# Reshaping a minibinder against oligoribonuclease

The starting design is a helical minibinder of 77 residues that rests its first two helices against the target, oligoribonuclease. All structures and effects here are computed: each verdict comes from a prediction model's score for the interface, not from an experiment.

Target sequence: MSASRLVWIDMEMSGLVPERERVLEIAVIVTDGNLEIIAEGPELVLHQPDSLLDAMDDWNKEHHGASGLIEKVRASTITEADAEEAIVSFLKEHVEPKKAPLAGNTVHQDKRFLQLYLPAIDDFLHYRIVDVSTVKELAARWYPEAYSRRPNKQNTHRALDDIRESIEELRYYRQAIFR

Starting design: MSEAERILERFREALDYYGYKGNLFEQILIAMKYMLKAGISLDEAAALLREAAREFPLVTDEEIEEALEEARKEVEQ

Predicted complex (target, then binder):
Amino acid sequence: MSASRLVWIDMEMSGLVPERERVLEIAVIVTDGNLEIIAEGPELVLHQPDSLLDAMDDWNKEHHGASGLIEKVRASTITEADAEEAIVSFLKEHVEPKKAPLAGNTVHQDKRFLQLYLPAIDDFLHYRIVDVSTVKELAARWYPEAYSRRPNKQNTHRALDDIRESIEELRYYRQAIFR
Amino acid sequence: MSEAERILERFREALDYYGYKGNLFEQILIAMKYMLKAGISLDEAAALLREAAREFPLVTDEEIEEALEEARKEVEQ
């Protein structure tokens, strides 16, 4: 049922201010409304200029450097336009235009970057979102014992794995705290 | 302000964003490396990072201790 499907996106960015920063990595997965994976899409590292990468603060350089992401970004030939085309083509195979909400963890931030730099992706999605961080905030406040037993994050340095972990976390909350 | 205090302020900023997305271990590891470079002992760095991480409401004490233990292993290699 494509009408109930969710488009999961995770991104790595050069920093937190969308107007000054750029997307470094993006991955996408489509699930049904029961959080079962329908398709795993591309995981893309985007090229960005050396001036952007060199301007990152030292902490963010260390954060992305540990995964080797900075060097992959320098070496990539994938433009923002290339990434848009690849991801929209993938989405067209699995969801109808303007029907699937954007899902993720703290995904409102990802949406700001999509609107600025990858707008064809944002335009393809429904405007509503499914944000695991919202459920996380409420679980911590209302169900602290269930929250403490949530699945652990593994630092695998793969954007697709980060998406799978967000899906698993939401599935956990569905079973642990939703009636 | 001391070098430790500067590292802790940046750690809190990083944890507020990346820890919210579940990256506690990685942020602790980065902070621990900076503290060691600044001449702070591993034991003191761990104690300072433990107290700073407890300020973050979305992590448990168990998660903090696991992250510290893994970060110790990583820096001692």
């Amino acid at each position: 049922m494509s009408a109930s499907r969710l488009v999961w996106i995770d991104m790595e960015m050069s920093g937190l201010v969308p107007e000054r920063e750029r997307v470094l990595e993006i991955a996408v997965i489509v699930t049904d409304g029961n959080l079962e994976i329908i398709a795993e899409g591309p995981e893309l590292v985007l090229h960005q200029p050396d001036s952007l990468l060199d301007a990152m603060d030292d902490w963010n350089k260390e954060h992305h450097g540990a995964s080797g992401l900075i060097e992959k970004v320098r070496a990539s030939t994938i433009t923002e336009a290339d990434a848009e085309e690849a991801i929209v083509s993938f989405l067209k195979e699995h969801v109808e235009p303007k029907k699937a909400p954007l899902a993720g963890n703290t995904v409102h931030q990802d949406k700001r970057f999509l609107q600025l730099y990858l707008p064809a992706i944002d335009d393809f999605l429904h405007y509503r979102i499914v944000d695991v961080s919202t459920v996380k905030e409420l679980a911590a406040r209302w169900y602290p014992e269930a929250y403490s037993r949530r699945p652990n994050k593994q630092n695998t340095h793969r954007a697709l794995d980060d998406i799978r972990e967000s899906i698993e976390e939401l599935r956990y909350y569905r079973q642990a705290i939703f009636r | 302000m001391s070098e430790a205090e500067r590292i802790l302020e940046r750690f809190r900023e990083a944890l507020d964003y990346y820890g919210y997305k579940g990256n506690l271990f990685e942020q602790i590891l980065i902070a621990m490396k900076y503290m060691l470079k600044a001449g702070i002992s591993l034991d003191e760095a761990a104690a300072l990072l433990r107290e700073a991480a407890r300020e973050f409401p979305l992590v448990t004490d168990e998660e903090i201790e696991e992250a510290l233990e893994e970060a110790r292993k990583e820096v001692e290699q």

The binder surrounds target Trp59 with Arg10, Phe11, Ala14, Gln27, Ile30, Ala31 and Tyr34. Its Arg10, Lys21 and Lys33 form salt bridges with target Asp57, Asp10 and Glu62, respectively. Further along, binder Leu58 lies against target Lys136, Glu137 and Tyr147.

Mutations always refer to the binder. Each design is built from, and compared with, the best so far, called the baseline.

## Around target Trp59 and Lys136

The first design combines K21V, I30E and Y34I. Lys21 pairs with target Asp10, Ile30 touches target Trp59, Glu62 and His63, and Tyr34 hydrogen-bonds to the target's Asp58 backbone. The result is inferior by the score. Glu30 gains hydrogen bonds to His63, but these may not repay the loss of the Asp10 salt bridge and the Asp58 bond.

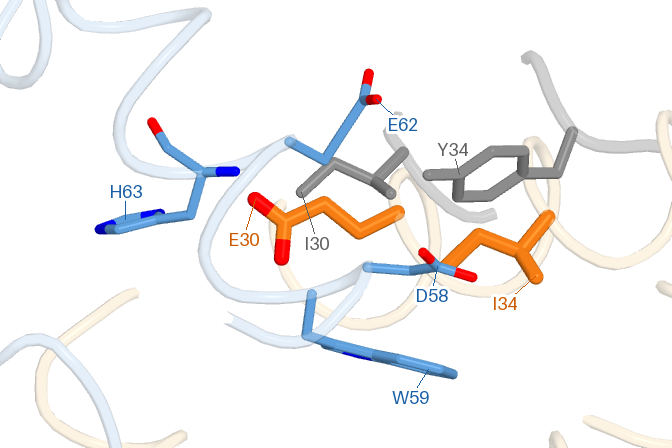
I30E and Y34I beside target Asp58, Trp59, Glu62 and His63, with old side chains gray, new ones orange and target residues blue. Only one of the repeated predictions is pictured each time, with dashes for its possible hydrogen bonds; the description keeps to bonds found in a majority of the models.

R10N replaces the arginine contacting target Asp57 and Trp59, while G22Q changes a loop glycine that grazes target Lys153 and Asn155. The predicted effect is negative. Neither new residue holds a steady contact, and asparagine, short and neutral, probably cannot stand in for arginine.

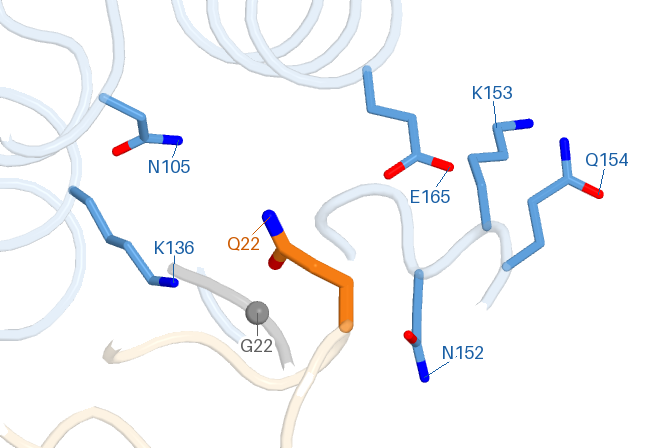
G22Q with nearby target residues, including Asn105, Lys136 and Lys153.

Next come Y20G and N23M. Tyr20 lies against target Ser133 and Glu137, while Asn23 only skims target His63, Lys153 and Asn155. The modelled interface improves, and both mutations enter the baseline. Met23 settles against His63 and Lys153, and both the Gly20 backbone and binder Lys21 gain hydrogen bonds to target Asn105. Removing the ring may allow a closer approach, though either mutation could supply the benefit.

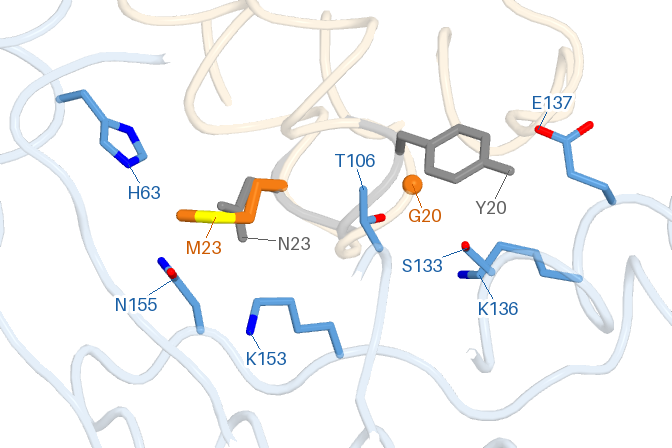
Y20G and N23M among target residues including His63, Lys136, Glu137 and Lys153.

R10H is paired with L58W. Arg10 now also hydrogen-bonds to target Asn60, and the Leu58 backbone bonds to target Tyr147 and Arg150. By the model, this design is less likely to bind. Trp58 keeps the leucine's packing and adds a bond to target Glu137, but loses the one to Arg150. His10 retains only target Trp59, so the missing polar contacts plausibly outweigh the gains.

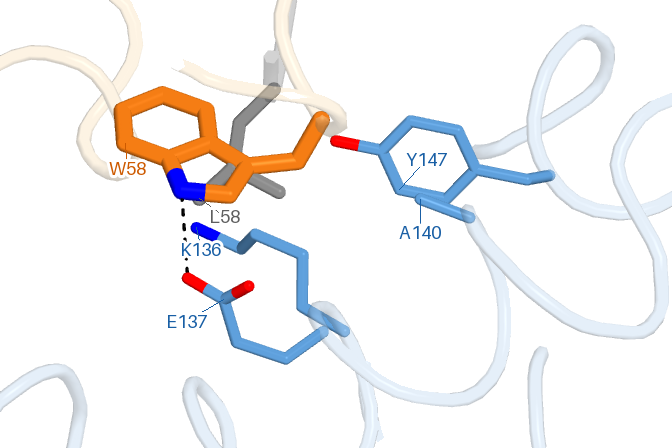
L58W against target Lys136, Glu137, Ala140 and Tyr147.

## The target's stretch from Asp57 to His63

R10H returns with F11W, changing two neighbours that both touch target Trp59. The modelled interface deteriorates sharply. Trp11 still meets Trp59, but His10 hardly reaches target Asp57, and binder Gly20 and Lys21 lose their bonds to target Asn105. The larger ring may shift a helix already loosened by losing arginine.

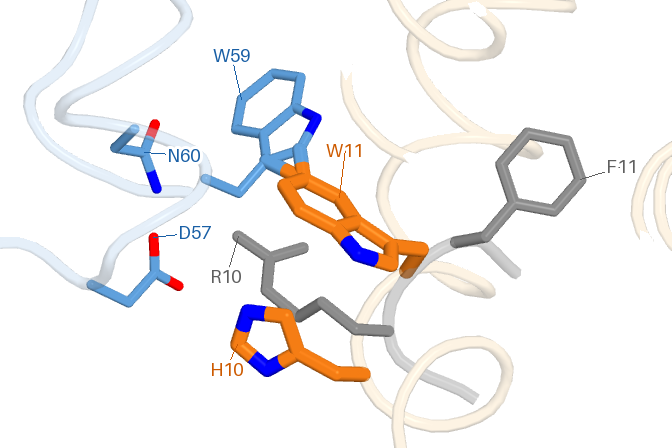
R10H and F11W beside target Asp57, Trp59 and Asn60.

R10Y, Y18Q and K33Y replace partners of target Asp57, His63 and Glu62, respectively. Together they are predicted to be severely damaging. The model cannot place the binder reliably, so new contacts cannot be read. Removing positive charges that face acidic residues is a likely contributor.

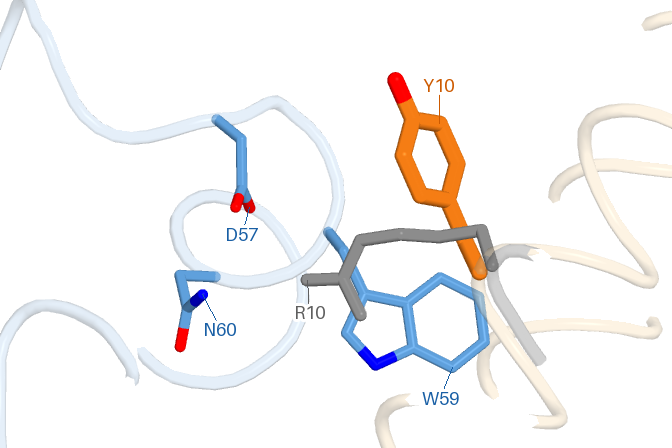
R10Y with target Asp57, Trp59 and Asn60.

Another design carries R10F, G20Y and I30K. Arg10 and Ile30 flank target Trp59, and the Gly20 backbone bonds to target Asn105 and Lys136. It is far inferior by the score. No dependable binding arrangement emerges, perhaps because several parts of the interface are disturbed at once.

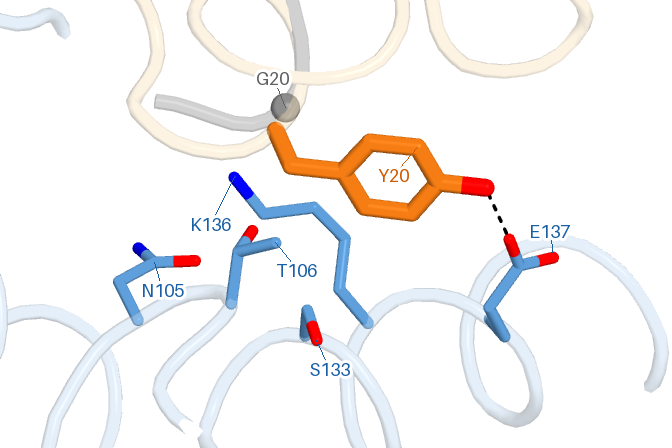
G20Y with target residues including Asn105, Lys136 and Glu137.

R10N is now joined by F25A and L36R. Arg10 pairs with target Asp57, Phe25 brushes target Asn155, and Leu36 has no lasting target contact. The predicted effect is strongly negative. Asn10 touches target Trp59 but lacks the arginine's polar contacts, and neither Ala25 nor Arg36 engages the target. Replacing two hydrophobic residues could also unsettle the binder's own fold.

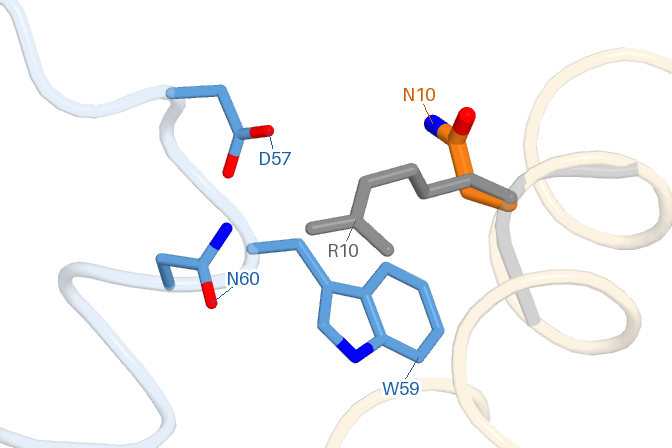
R10N near target Asp57, Trp59 and Asn60.

K21S, I30G and Y34S shorten the lysine that pairs with target Asp10 and two side chains covering target Trp59. The model finds this design much less likely to bind. Its placement is too uncertain to interpret, although such small residues would be expected to give up both the salt bridge and the packing.

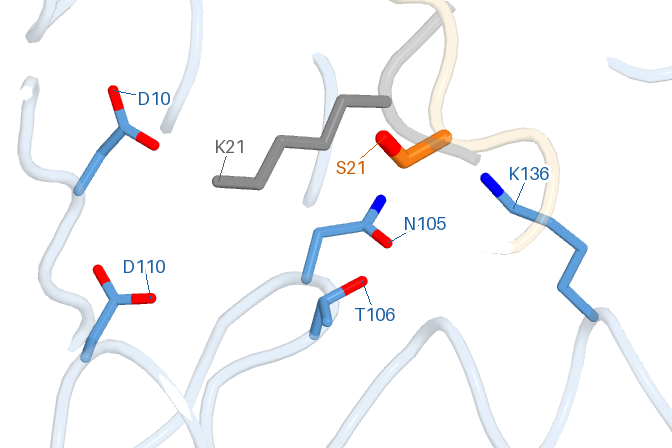
K21S with target residues including Asp10, Asn105 and Asp110.

R10E, I30K and A31G all change residues in contact with target Trp59. The modelled interface deteriorates greatly. Glu10 and Lys30 each hydrogen-bond to Trp59, while Gly31 scarcely reaches it. The salt bridge to target Asp57 is gone, and putting a negative charge near that aspartate probably adds to the cost.

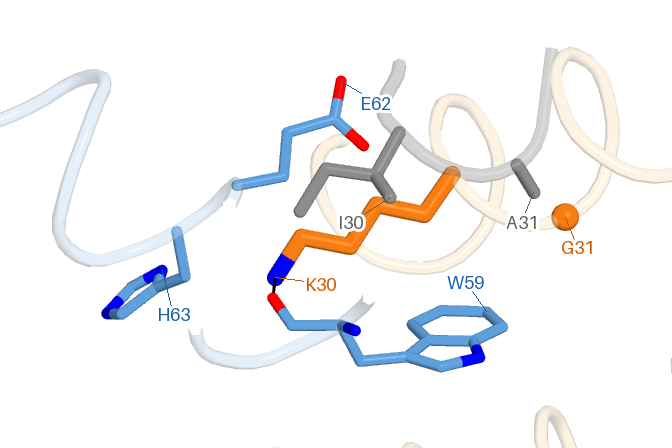
I30K and A31G beside target Trp59, Glu62 and His63.

## Along the binder's second helix

A31G appears again, with K37R and E66D. Ala31 rests on target Trp59, whereas Lys37 and Glu66 have no stable target partner. The combination is predicted to be advantageous and becomes the baseline. Gly31 only grazes Trp59, and neither Arg37 nor Asp66 gains a steady contact in this prediction, so the contacts do not explain the gain. Evidently glycine at position 31 can be accommodated.

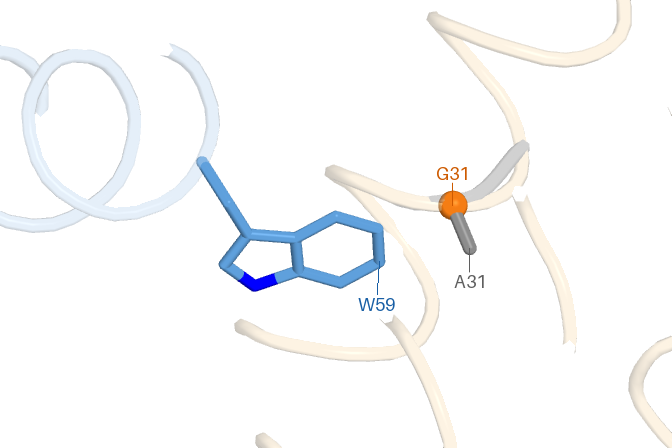
A31G next to target Trp59.

L29A, Y34L and I40V follow. Of the old residues, only Tyr34 consistently engages the target, at Asp58 and Trp59. This design is superior by the score, and all three mutations are carried forward. Leu34 keeps the Trp59 packing without the Asp58 hydrogen bond, and binder Met23 regains contact with target His63. A hydrophobic side chain seems sufficient at position 34, though no single mutation can be credited.

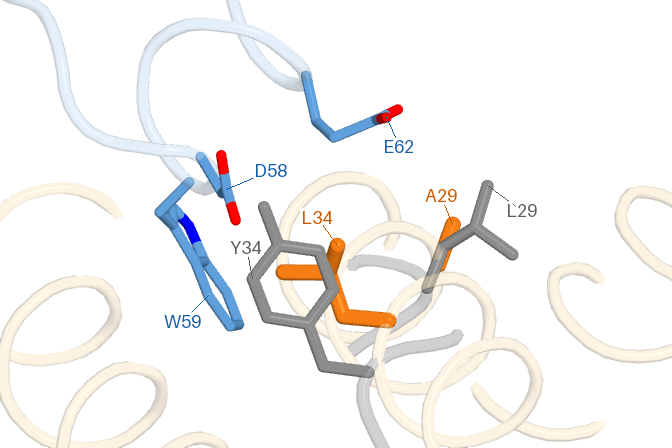
Y34L and L29A with target Asp58, Trp59 and Glu62.

## The binder's first turn and the interface rim

G19D, G20Y and Q27M come together. Gly19 has no regular partner, Gly20 bonds to target Asn105, and Gln27 hydrogen-bonds to target Trp59 and His63. The predicted effect is heavily negative. Asp19 forms a salt bridge with target Lys136, but Tyr20 holds no contact and Met27 merely leans on Trp59. The lost hydrogen bonds probably matter more than the new charge pair.

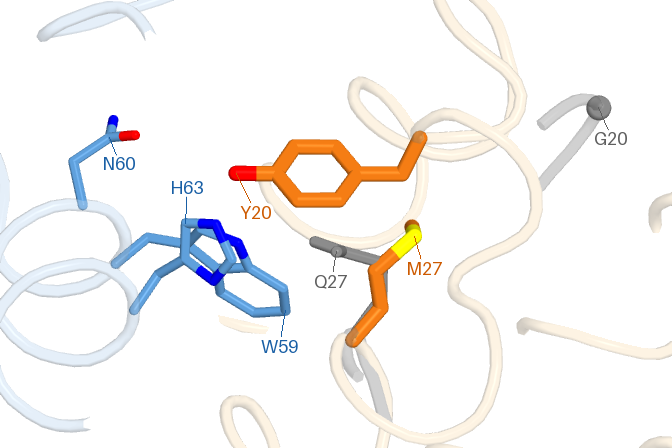
G20Y and Q27M with target Trp59, Asn60 and His63, the old binder superimposed on the new pose.

E26N alters a glutamate at the fringe of target Lys153 and Asn155, and T60H a loop threonine with no firm contact. The pair is predicted to be tolerated, scoring about the same, and the baseline stays. His60 touches target Ser148 while Asn26 has no steady partner, suggesting that these peripheral contacts count for little.

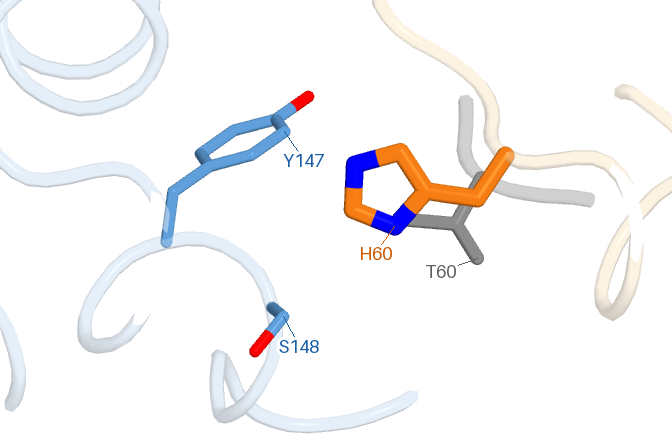
T60H beside target Tyr147 and Ser148.

E26N is then combined with G20L and G22E. Gly20 bonds to target Asn105, while Gly22 and Glu26 skim target Lys153. By the model, binding becomes less likely. Leu20 preserves the backbone bond. Glu22 hydrogen-bonds to target His63 but sits near target Glu12, and binder Met23 and Gln27 lose their hold on His63. Charge repulsion and this rearrangement are plausible causes.

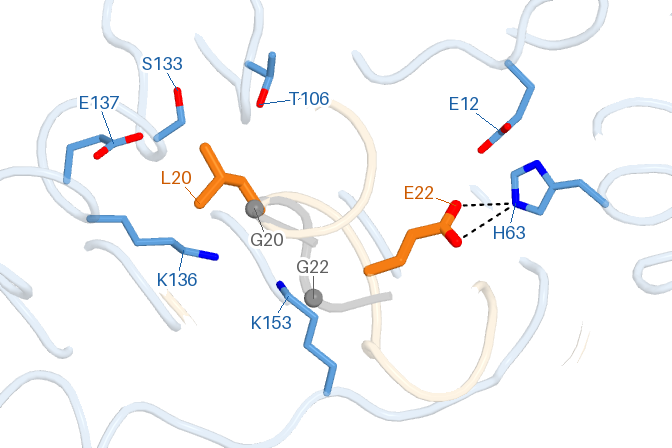
G20L and G22E among target residues including Glu12, His63, Lys136 and Lys153.

## Near target Leu16, Glu62 and Asp10

R10P and Y17F change the partner of target Asp57 and Asn60 and a tyrosine lying against target Leu16, Thr106 and Gln109. By the score, the design is greatly inferior. Phe17 keeps that packing and adds target Met13, whereas Pro10 touches only target Trp59. Proline lacks arginine's charge and tends to distort helices, making it the likelier cause, though it is not tested alone.

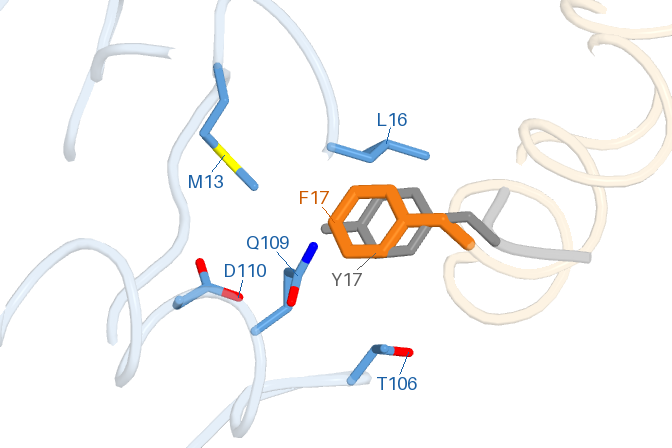
Y17F against target Met13, Leu16, Thr106, Gln109 and Asp110.

In M23Y with K33Y, tyrosines replace the methionine on target His63 and Lys153 and the lysine paired with target Glu62. These mutations are predicted to be highly damaging. Tyr23 trades its packing for a hydrogen bond to target Asp162, and Tyr33 touches Glu62 without balancing its charge. Binder Arg37, which pairs with Glu62 in the current baseline, switches to target Asp58. Leaving Glu62 unpaired may account for part of the drop.

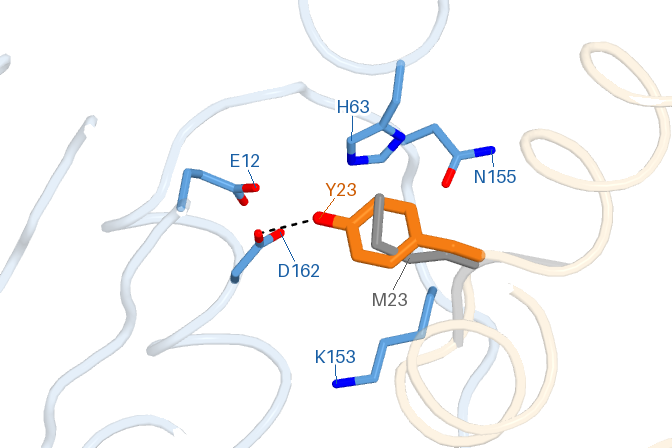
M23Y with target residues including His63, Lys153 and Asp162.

F11Y, K21I and R37Q alter residues contacting target Trp59, Asp10 and Glu62, respectively. The modelled interface deteriorates steeply. Tyr11 stays on Trp59 and Ile21 touches target Asn105, but neither Ile21 nor Gln37 can form a salt bridge. The missing charges are again a reasonable explanation.

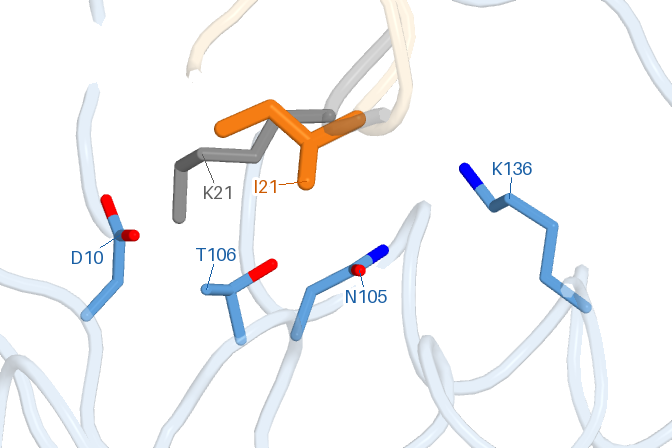
K21I beside target Asp10, Asn105, Thr106 and Lys136.

## The interface as a whole

The best design carries Y20G, N23M, L29A, A31G, Y34L, K37R, I40V and E66D. It is far superior to the start by the score, and its interface is predicted with confidence.

Final design: MSEAERILERFREALDYYGGKGMLFEQIAIGMKLMLRAGVSLDEAAALLREAAREFPLVTDEEIEDALEEARKEVEQ

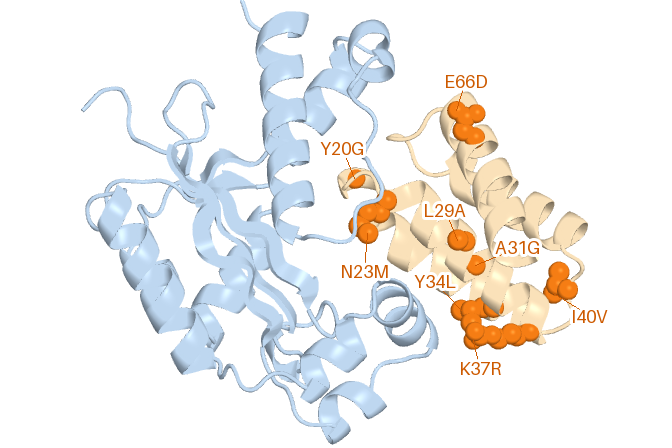
The final complex, with the target pale blue, the binder pale orange and side chains that differ from the start as orange spheres.

The predictions favor a binder that wraps target Trp59 in hydrophobic side chains, here Phe11, Ala14, Ile30 and Leu34, with Gln27 hydrogen-bonding to target Trp59 and His63. They also favor long, positive side chains opposite the target's acids: Arg10 for Asp57, Lys21 for Asp10, and Lys33 and Arg37 for Glu62. Every design replacing Arg10, Lys21 or Lys33 scores lower, although each carries other mutations too.

Near the turn, the preferred combination is a small Gly20, its backbone reaching target Asn105, with a flexible Met23 against target His63 and Lys153. Binder Tyr17 adds packing at target Leu16, binder Leu58 at target Tyr147, and binder Glu63 pairs with target Arg150. The predictions discourage combinations that remove the positive charges, put bulk at position 20, place an acid near target Glu12, or replace binder Ile30 with glycine or a charged residue.